User: The target is the (S)-ureidoglycine aminohydrolase cupin domain-containing protein from Pseudomonadota.

Target sequence: MPALHLLADRCQPTDQYRLPAEKRLEGDPLQSLWLDYEDGSGVFAVGHWHSEVGKWRVNYTEEEYCQILEGVSLVTDDQGHATRLGPGSSFVVPRGFQGTWEVLEPTLKRFVVYEAKGG

Starting nanobody, numbered sequentially along the chain: QVQLQESGGGLVQPGGSLRLSCAASGFTVGNFWMSWVRQAPGEGREWVSSIARYSDTTYYADSVKGRFTIARDNVKNTLYLLMDSLKSDDTAVYYCARSRRVQGGWAFLYWGQGTQVTVSS

Modelled complex:
Amino acid sequence: MPALHLLADRCQPTDQYRLPAEKRLEGDPLQSLWLDYEDGSGVFAVGHWHSEVGKWRVNYTEEEYCQILEGVSLVTDDQGHATRLGPGSSFVVPRGFQGTWEVLEPTLKRFVVYEAKGG
Amino acid sequence: QVQLQESGGGLVQPGGSLRLSCAASGFTVGNFWMSWVRQAPGEGREWVSSIARYSDTTYYADSVKGRFTIARDNVKNTLYLLMDSLKSDDTAVYYCARSRRVQGGWAFLYWGQGTQVTVSS
């Protein structure tokens, strides 16, 4: 009988890392990740993410719902269209998205990811 | 309880070969992205290779492409890294990690203890 998973306060990150040099464009921002829930198949996960100021390339193979809780980021697609995101912004990064993520003020995000088995 | 245990490291001459193994328990390796990550002394983590969940699609860092092969045996629940044409730059501790896509990149969520590979004449 499964029970509700309440999302806990962010204590210890699941992982902290810096981006590989080939993806970095500006800075060397520390990334922090809290993976709060993952289902048994790995298709569905929920968590929080934080980054220091910087800029890097991203390539999404997953669908990702995002809510910015703190900070300011600028996400630019491969057509050059930039979107400014701040506290209260809610958006989806769809599968196949390629572009850049730039953190202008240290950014905290809540996310939900879906990555289908067959794509 | 998720556990990963690497083995197969050792001392090898340049140009030599090694096969690393990663025995997994607490989950089925075929259901998750699995990766090899290495770390040389005094350096940060370097992603080496990944294999997709539910398929045999593989990915490699440019530094190892053509020399290393990642493979998975779902019956033995084991991940492998076959390393050929080894160079001194490949000297590192090699970790097996259960991974997933998030934030447009890789997250490495569960790690083994690592196995040392030393390439020296």

All structures and outcomes here are predicted, not measured, and real binding may differ.

What happens to binding in the nanobody mutant R101K+V102T?

Advisor: It is predicted to go down. Binder R101 forms a salt bridge with target E62 and a hydrogen bond with T61, and lysine keeps neither. T102 leaves the target's hydrophobic L33, F111 and V113 for Y17. This pair cannot show which edit is responsible. The starting design remains the reference, the best so far and the base for the next mutant.

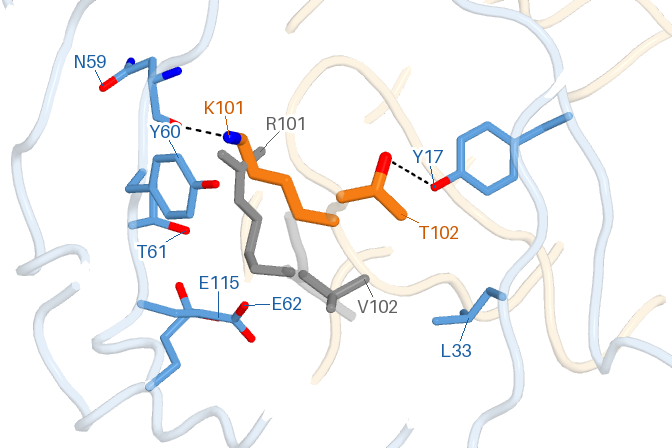
R101K+V102T, with old side chains gray, new ones orange, and target residues including Y17, T61 and E62 blue. Only one of the repeated predictions is pictured each time, with dashes for its possible hydrogen bonds; the text counts only contacts that most of the models share.

User: In which direction does R100Y move binding?

Advisor: Downward, in the prediction. Tyrosine hydrogen-bonds to target E38 but gives up arginine's salt bridge there, along with its packing against L35 and A45. A positive charge probably suits this acidic spot better.

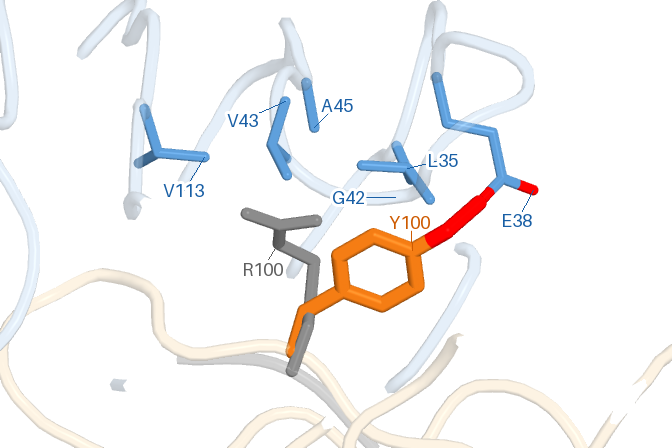
R100Y beside target L35, E38, G42 and A45.

User: Where does R98I+R100K land relative to the reference?

Advisor: Below it, as modelled. K100 preserves arginine's contacts, whereas I98 loses the salt bridge to target E38 and finds no lasting partner. That points toward R98I, though neither edit is isolated.

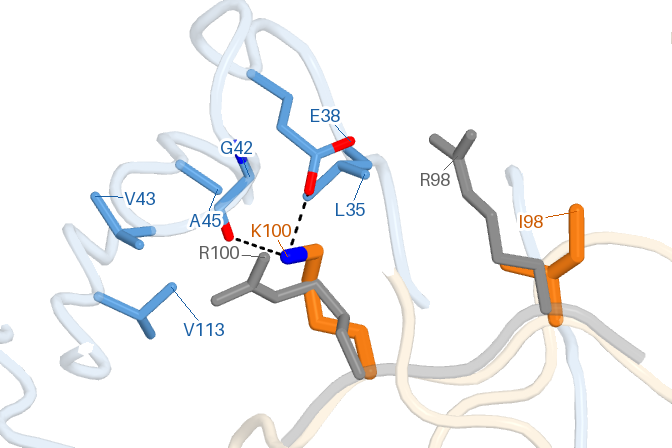
R98I+R100K near target L35, E38 and A45.

User: Would F32L+R101Y tighten or loosen the grip?

Advisor: Neither is expected, so the reference stands. L32 only grazes target S41 and G42, where phenylalanine rests, and Y101 trades the E62 salt bridge for hydrogen bonds to target K23 and N59. The nanobody shifts and brings its W47 against target P20, perhaps offsetting the losses.

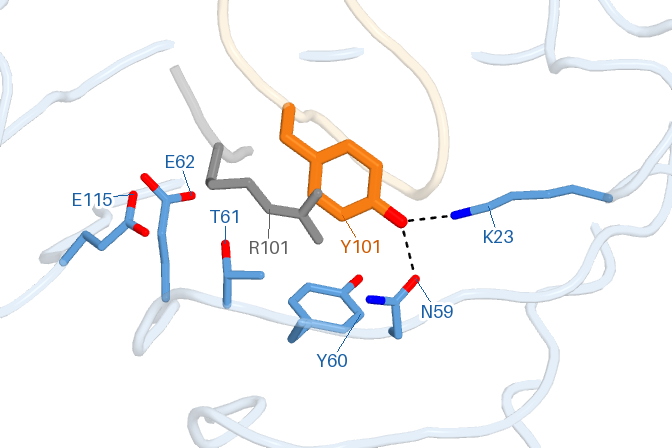
R101Y among target K23, N59, T61 and E62.

User: Does Y54F improve on the reference?

Advisor: No, predicted binding is on a par, and the edit is not kept. Either ring lies against target K117, suggesting that the hydroxyl adds little.

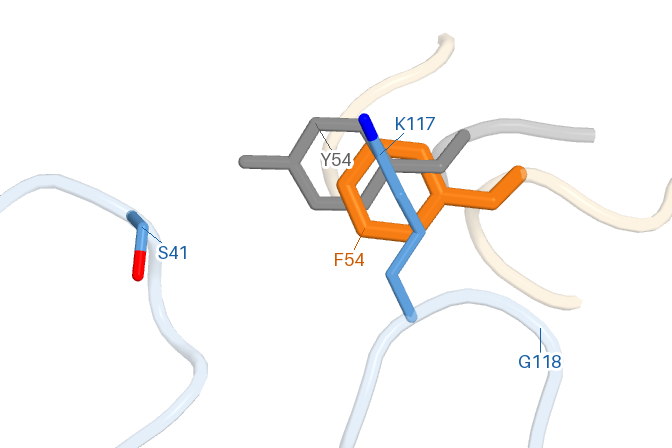
Y54F with target S41, K117 and G118.

User: Does F32Y+Q103M match, exceed or fall short of the reference?

Advisor: Its computed binding falls short. M103 still sits against target W49 and W101 but cannot reproduce glutamine's hydrogen bond to K109. Y32 exchanges packing against target S41 and G42 for a hydrogen bond to the G40 backbone. Either loss could matter.

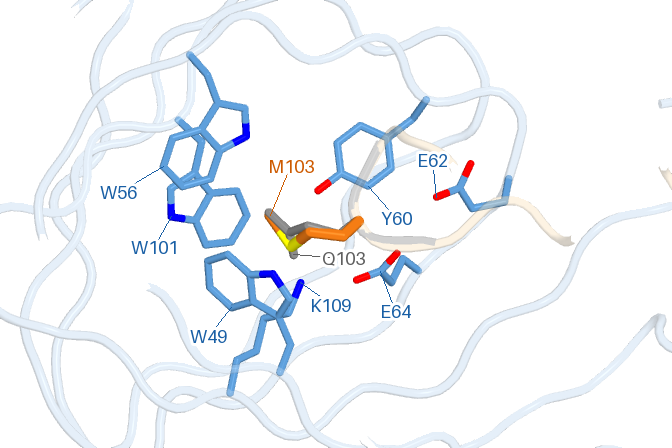
Q103M among target W49, W101 and K109.

User: What happens to binding with R101I+Q103M?

Advisor: It is predicted to drop sharply. I101 merely brushes target T61 and E62, where arginine makes polar bonds, and M103 again lacks the hydrogen bond to target K109. Binder G104 also loses its backbone bond to target N59. Together, these losses may leave the CDR3 loop poorly anchored.

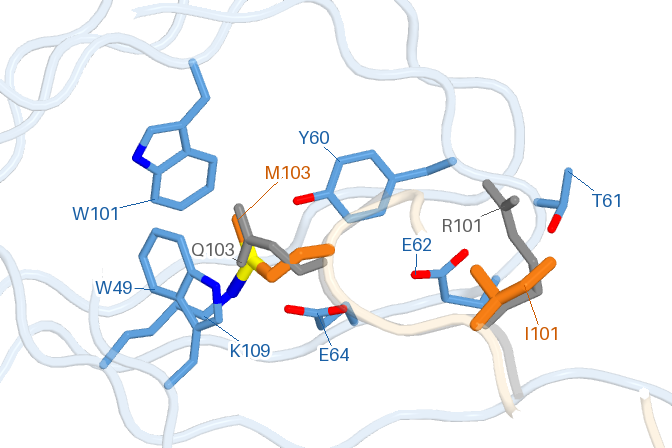
R101I+Q103M with target W49, T61, E62 and K109.

User: Which way does Q103V move binding?

Advisor: Steeply downward, by prediction. Valine touches target W49 and W56 but loses glutamine's hydrogen bond to K109 and its backbone bonds to E62 and E64. A short, branched, nonpolar side chain seems ill suited to a pocket both aromatic and charged.

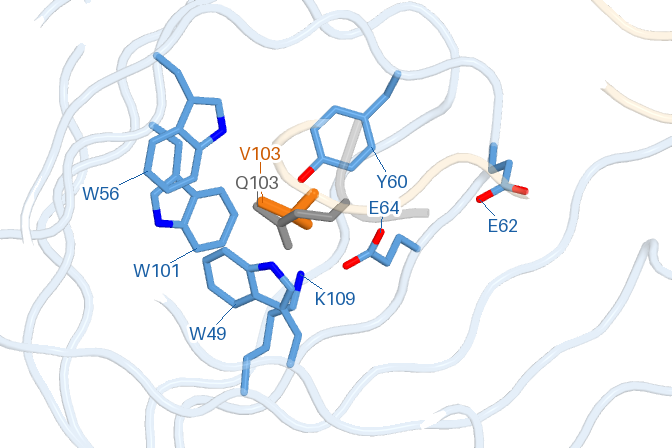
Q103V amid target W49, W56, E62, E64 and K109.

User: Where does Q103P land against the reference?

Advisor: Below it in predicted binding. Proline leans on target Y60 and forfeits glutamine's hydrogen bonds and tryptophan packing. Its rigid ring and missing backbone NH plausibly contribute.

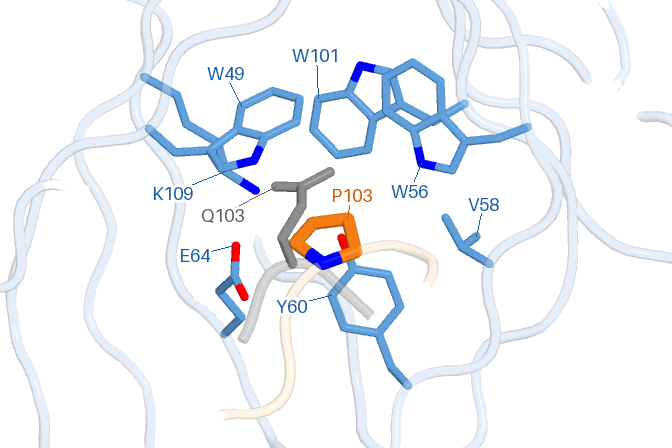
Q103P near target W49, Y60 and W101.

User: Would W33Y tighten or loosen the hold?

Advisor: Neither, as modelled, so W33 stays. Tyrosine keeps the hydrogen bond to target E115 and adds contact with G119, while binder R53 loses its salt bridge to E115. These changes may cancel.

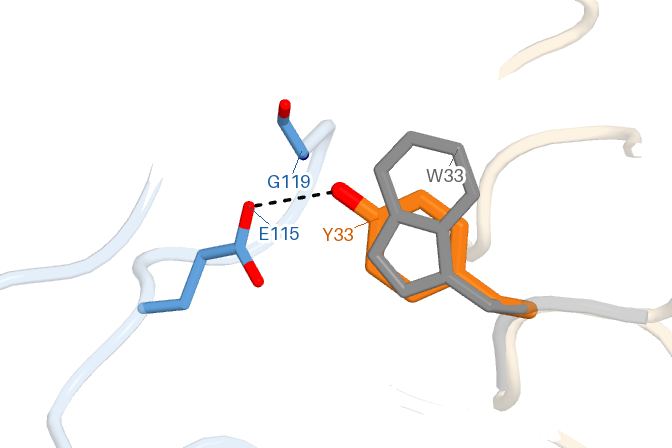
W33Y beside target E115 and G119.

User: Does G104S+W106Y bind better than the reference?

Advisor: Yes, predicted binding improves, and this mutant becomes the reference. Like glycine, S104 hydrogen-bonds to target N59 and E62, but it also nestles against V58 and Y60. Neither residue at binder position 106 makes a consistent contact. Serine filling spare room is the likelier explanation, although the edits are not separated.

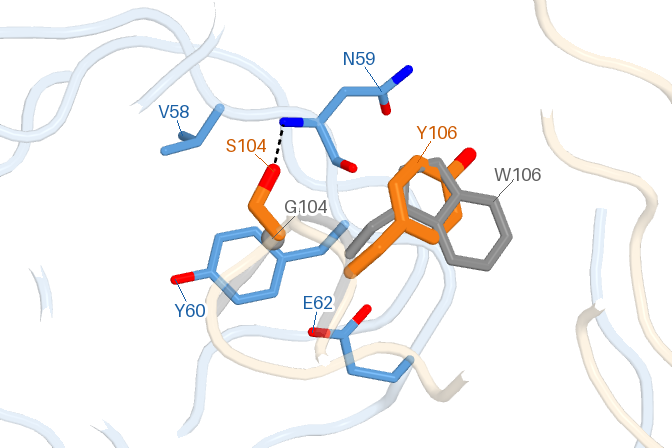
G104S+W106Y with target V58, N59, Y60 and E62.

User: Does F108L match, exceed or fall short of this reference?

Advisor: It exceeds it in the prediction and is carried forward. F108 only skims target D15, whereas L108 hydrogen-bonds to it through the backbone. The smaller side chain may let the main chain settle closer.

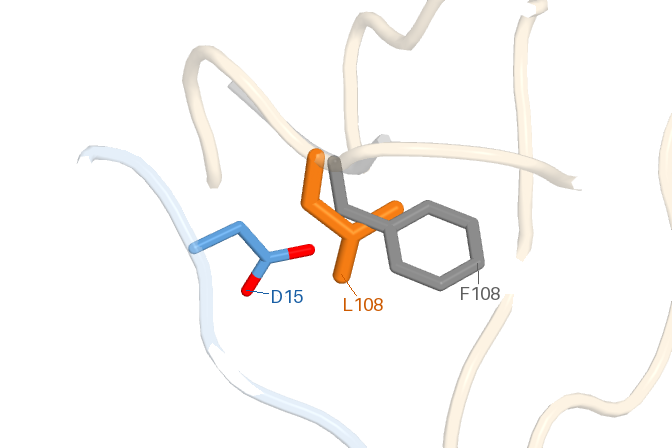
F108L next to target D15.

User: What happens to binding with Q103P+L108A?

Advisor: It is expected to fall sharply. In the reference, binder Q103 hydrogen-bonds to target Y60 and K109, and binder L108 to target D15. The mutant cannot be placed reliably on the target, so no new contacts explain the result.

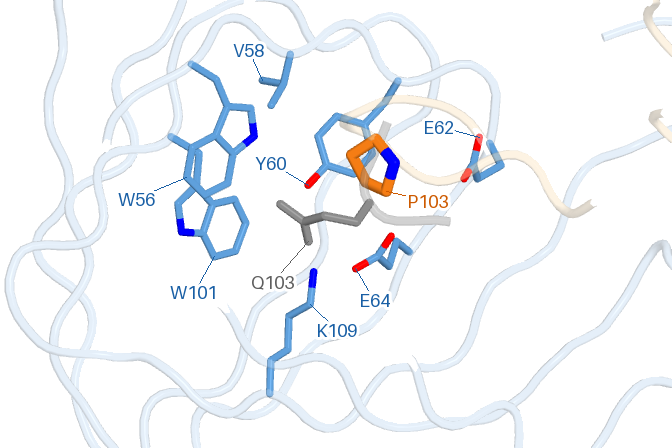
Q103P with target Y60, E62, E64 and K109.

User: In which direction does A52L+S104Y move binding?

Advisor: Far downward, as computed, and again the placement is uncertain. In the reference, binder A52 hardly reaches target G119, while binder S104 fits against target V58 and Y60. Either larger replacement could cause crowding, but that is conjecture.

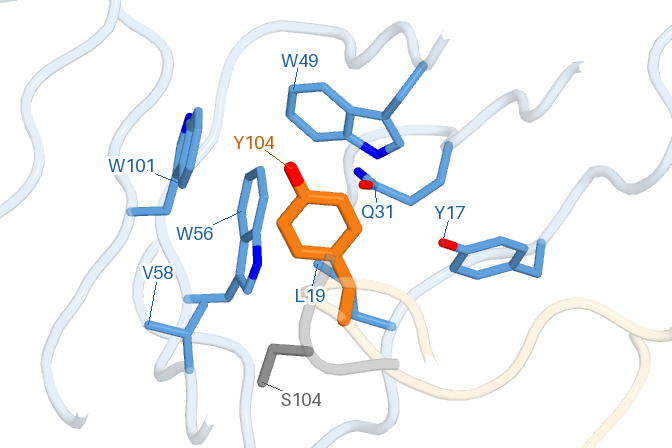
S104Y, overlaid on the reference's pose, near target Y17, Q31, W49 and V58.

User: Where does V102W+L108H land relative to the reference?

Advisor: Far below it, by prediction. W102 keeps valine's contacts with target L33 and F111 and extends to Y17, W49 and E64. H108 retains the backbone bond to target D15, but binder R45 loses its salt bridge there. The added bulk may disturb the fit, though neither edit can be blamed alone.

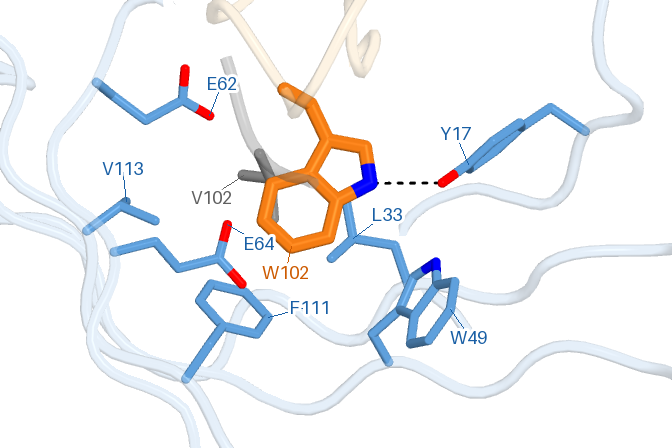
V102W among target Y17, L33, W49, E64 and F111.

User: Would W33Q tighten or loosen the grip?

Advisor: It is predicted to loosen it greatly. Tryptophan hydrogen-bonds to target E115 and presses against E115 and G119, while glutamine scarcely reaches either. Given the earlier tolerance of tyrosine, this position seems to favor an aromatic hydrogen-bond donor.

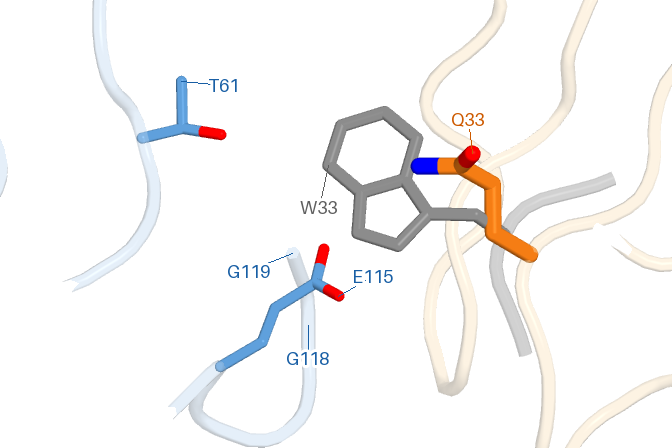
W33Q near target T61, E115 and G119.

User: Does R101T+Q103Y improve on the reference?

Advisor: No, modelled binding declines. Y103 keeps glutamine's contacts with target W49, W101 and K109, but T101 loses arginine's bonds to target N59, T61 and E62. Either that loss or tyrosine's bulk could be the cause.

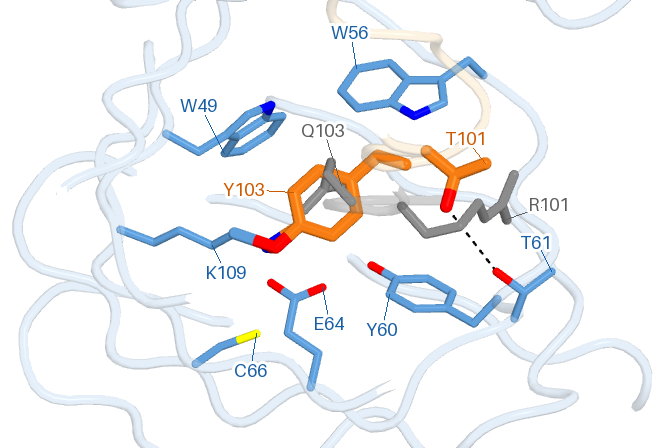
R101T+Q103Y with target W49, T61, E64 and K109.

User: Does V102T match, exceed or fall short of the reference?

Advisor: Its predicted binding exceeds it, and the edit is kept. Valine lies against target L33, F111 and V113, whereas threonine, similar in size, touches target Y17 and hydrogen-bonds to it. Binder R53 also regains its salt bridge to target E115. Both bonds may help. R101K+V102T lacks the Y17 bond and differs at other positions, so the benefit may depend on context.

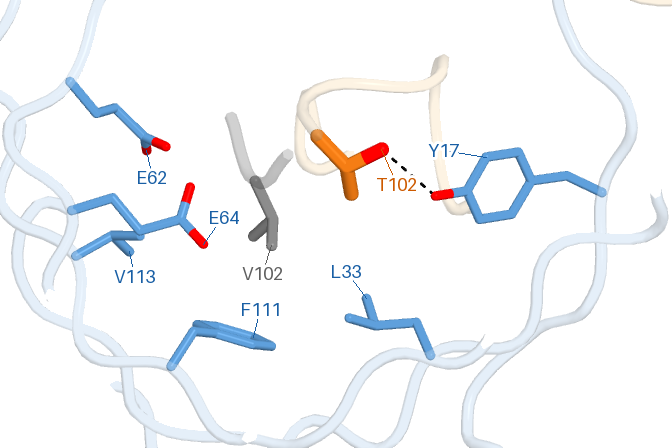
V102T among target Y17, L33, F111 and V113.

User: Which design is best overall?

Advisor: The one carrying V102T+G104S+W106Y+F108L, which has a confidently modelled interface and is predicted to bind far better than the start.

Its sequence: QVQLQESGGGLVQPGGSLRLSCAASGFTVGNFWMSWVRQAPGEGREWVSSIARYSDTTYYADSVKGRFTIARDNVKNTLYLLMDSLKSDDTAVYYCARSRRTQSGYALLYWGQGTQVTVSS

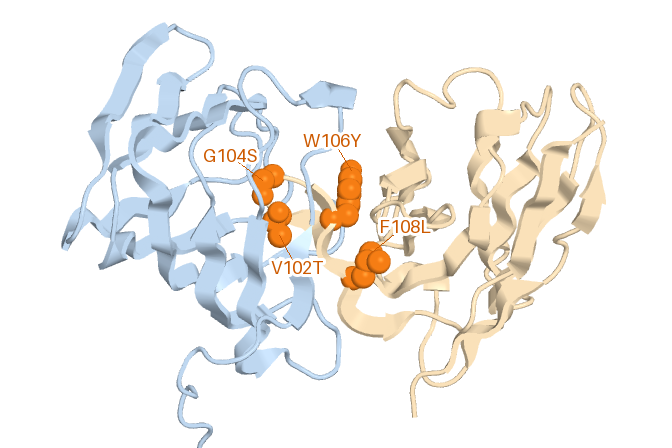
The final complex, with the target pale blue, the binder pale orange and the side chains of V102T+G104S+W106Y+F108L as orange spheres.

User: What does this target want from a binder?

Advisor: The predictions favor an interface carried by CDR3. They prefer positive side chains at binder positions 98 and 100, facing target E38, and glutamine at 103, which lies against target W49 and W101 while hydrogen-bonding to K109. No mutant replacing binder R101 improves, though its salt bridge is absent from the final model.

Small polar residues appear to suit binder positions 102 and 104: in the final model both hydrogen-bond to target Y17, and the serine also bonds to target Q31 and W49. Leucine is favored at binder position 108, with its backbone meeting target D15, and an aromatic donor at 33, facing target E115. Binder position 54 accepts tyrosine or phenylalanine, while the contribution of Y106 is unresolved.

The predictions disfavor removing the charge at 100, losing the ring at 33, or putting valine or proline at 103. On the weaker evidence of paired edits, they also discourage an uncharged residue at 98 and bulky rings at 102 or 104.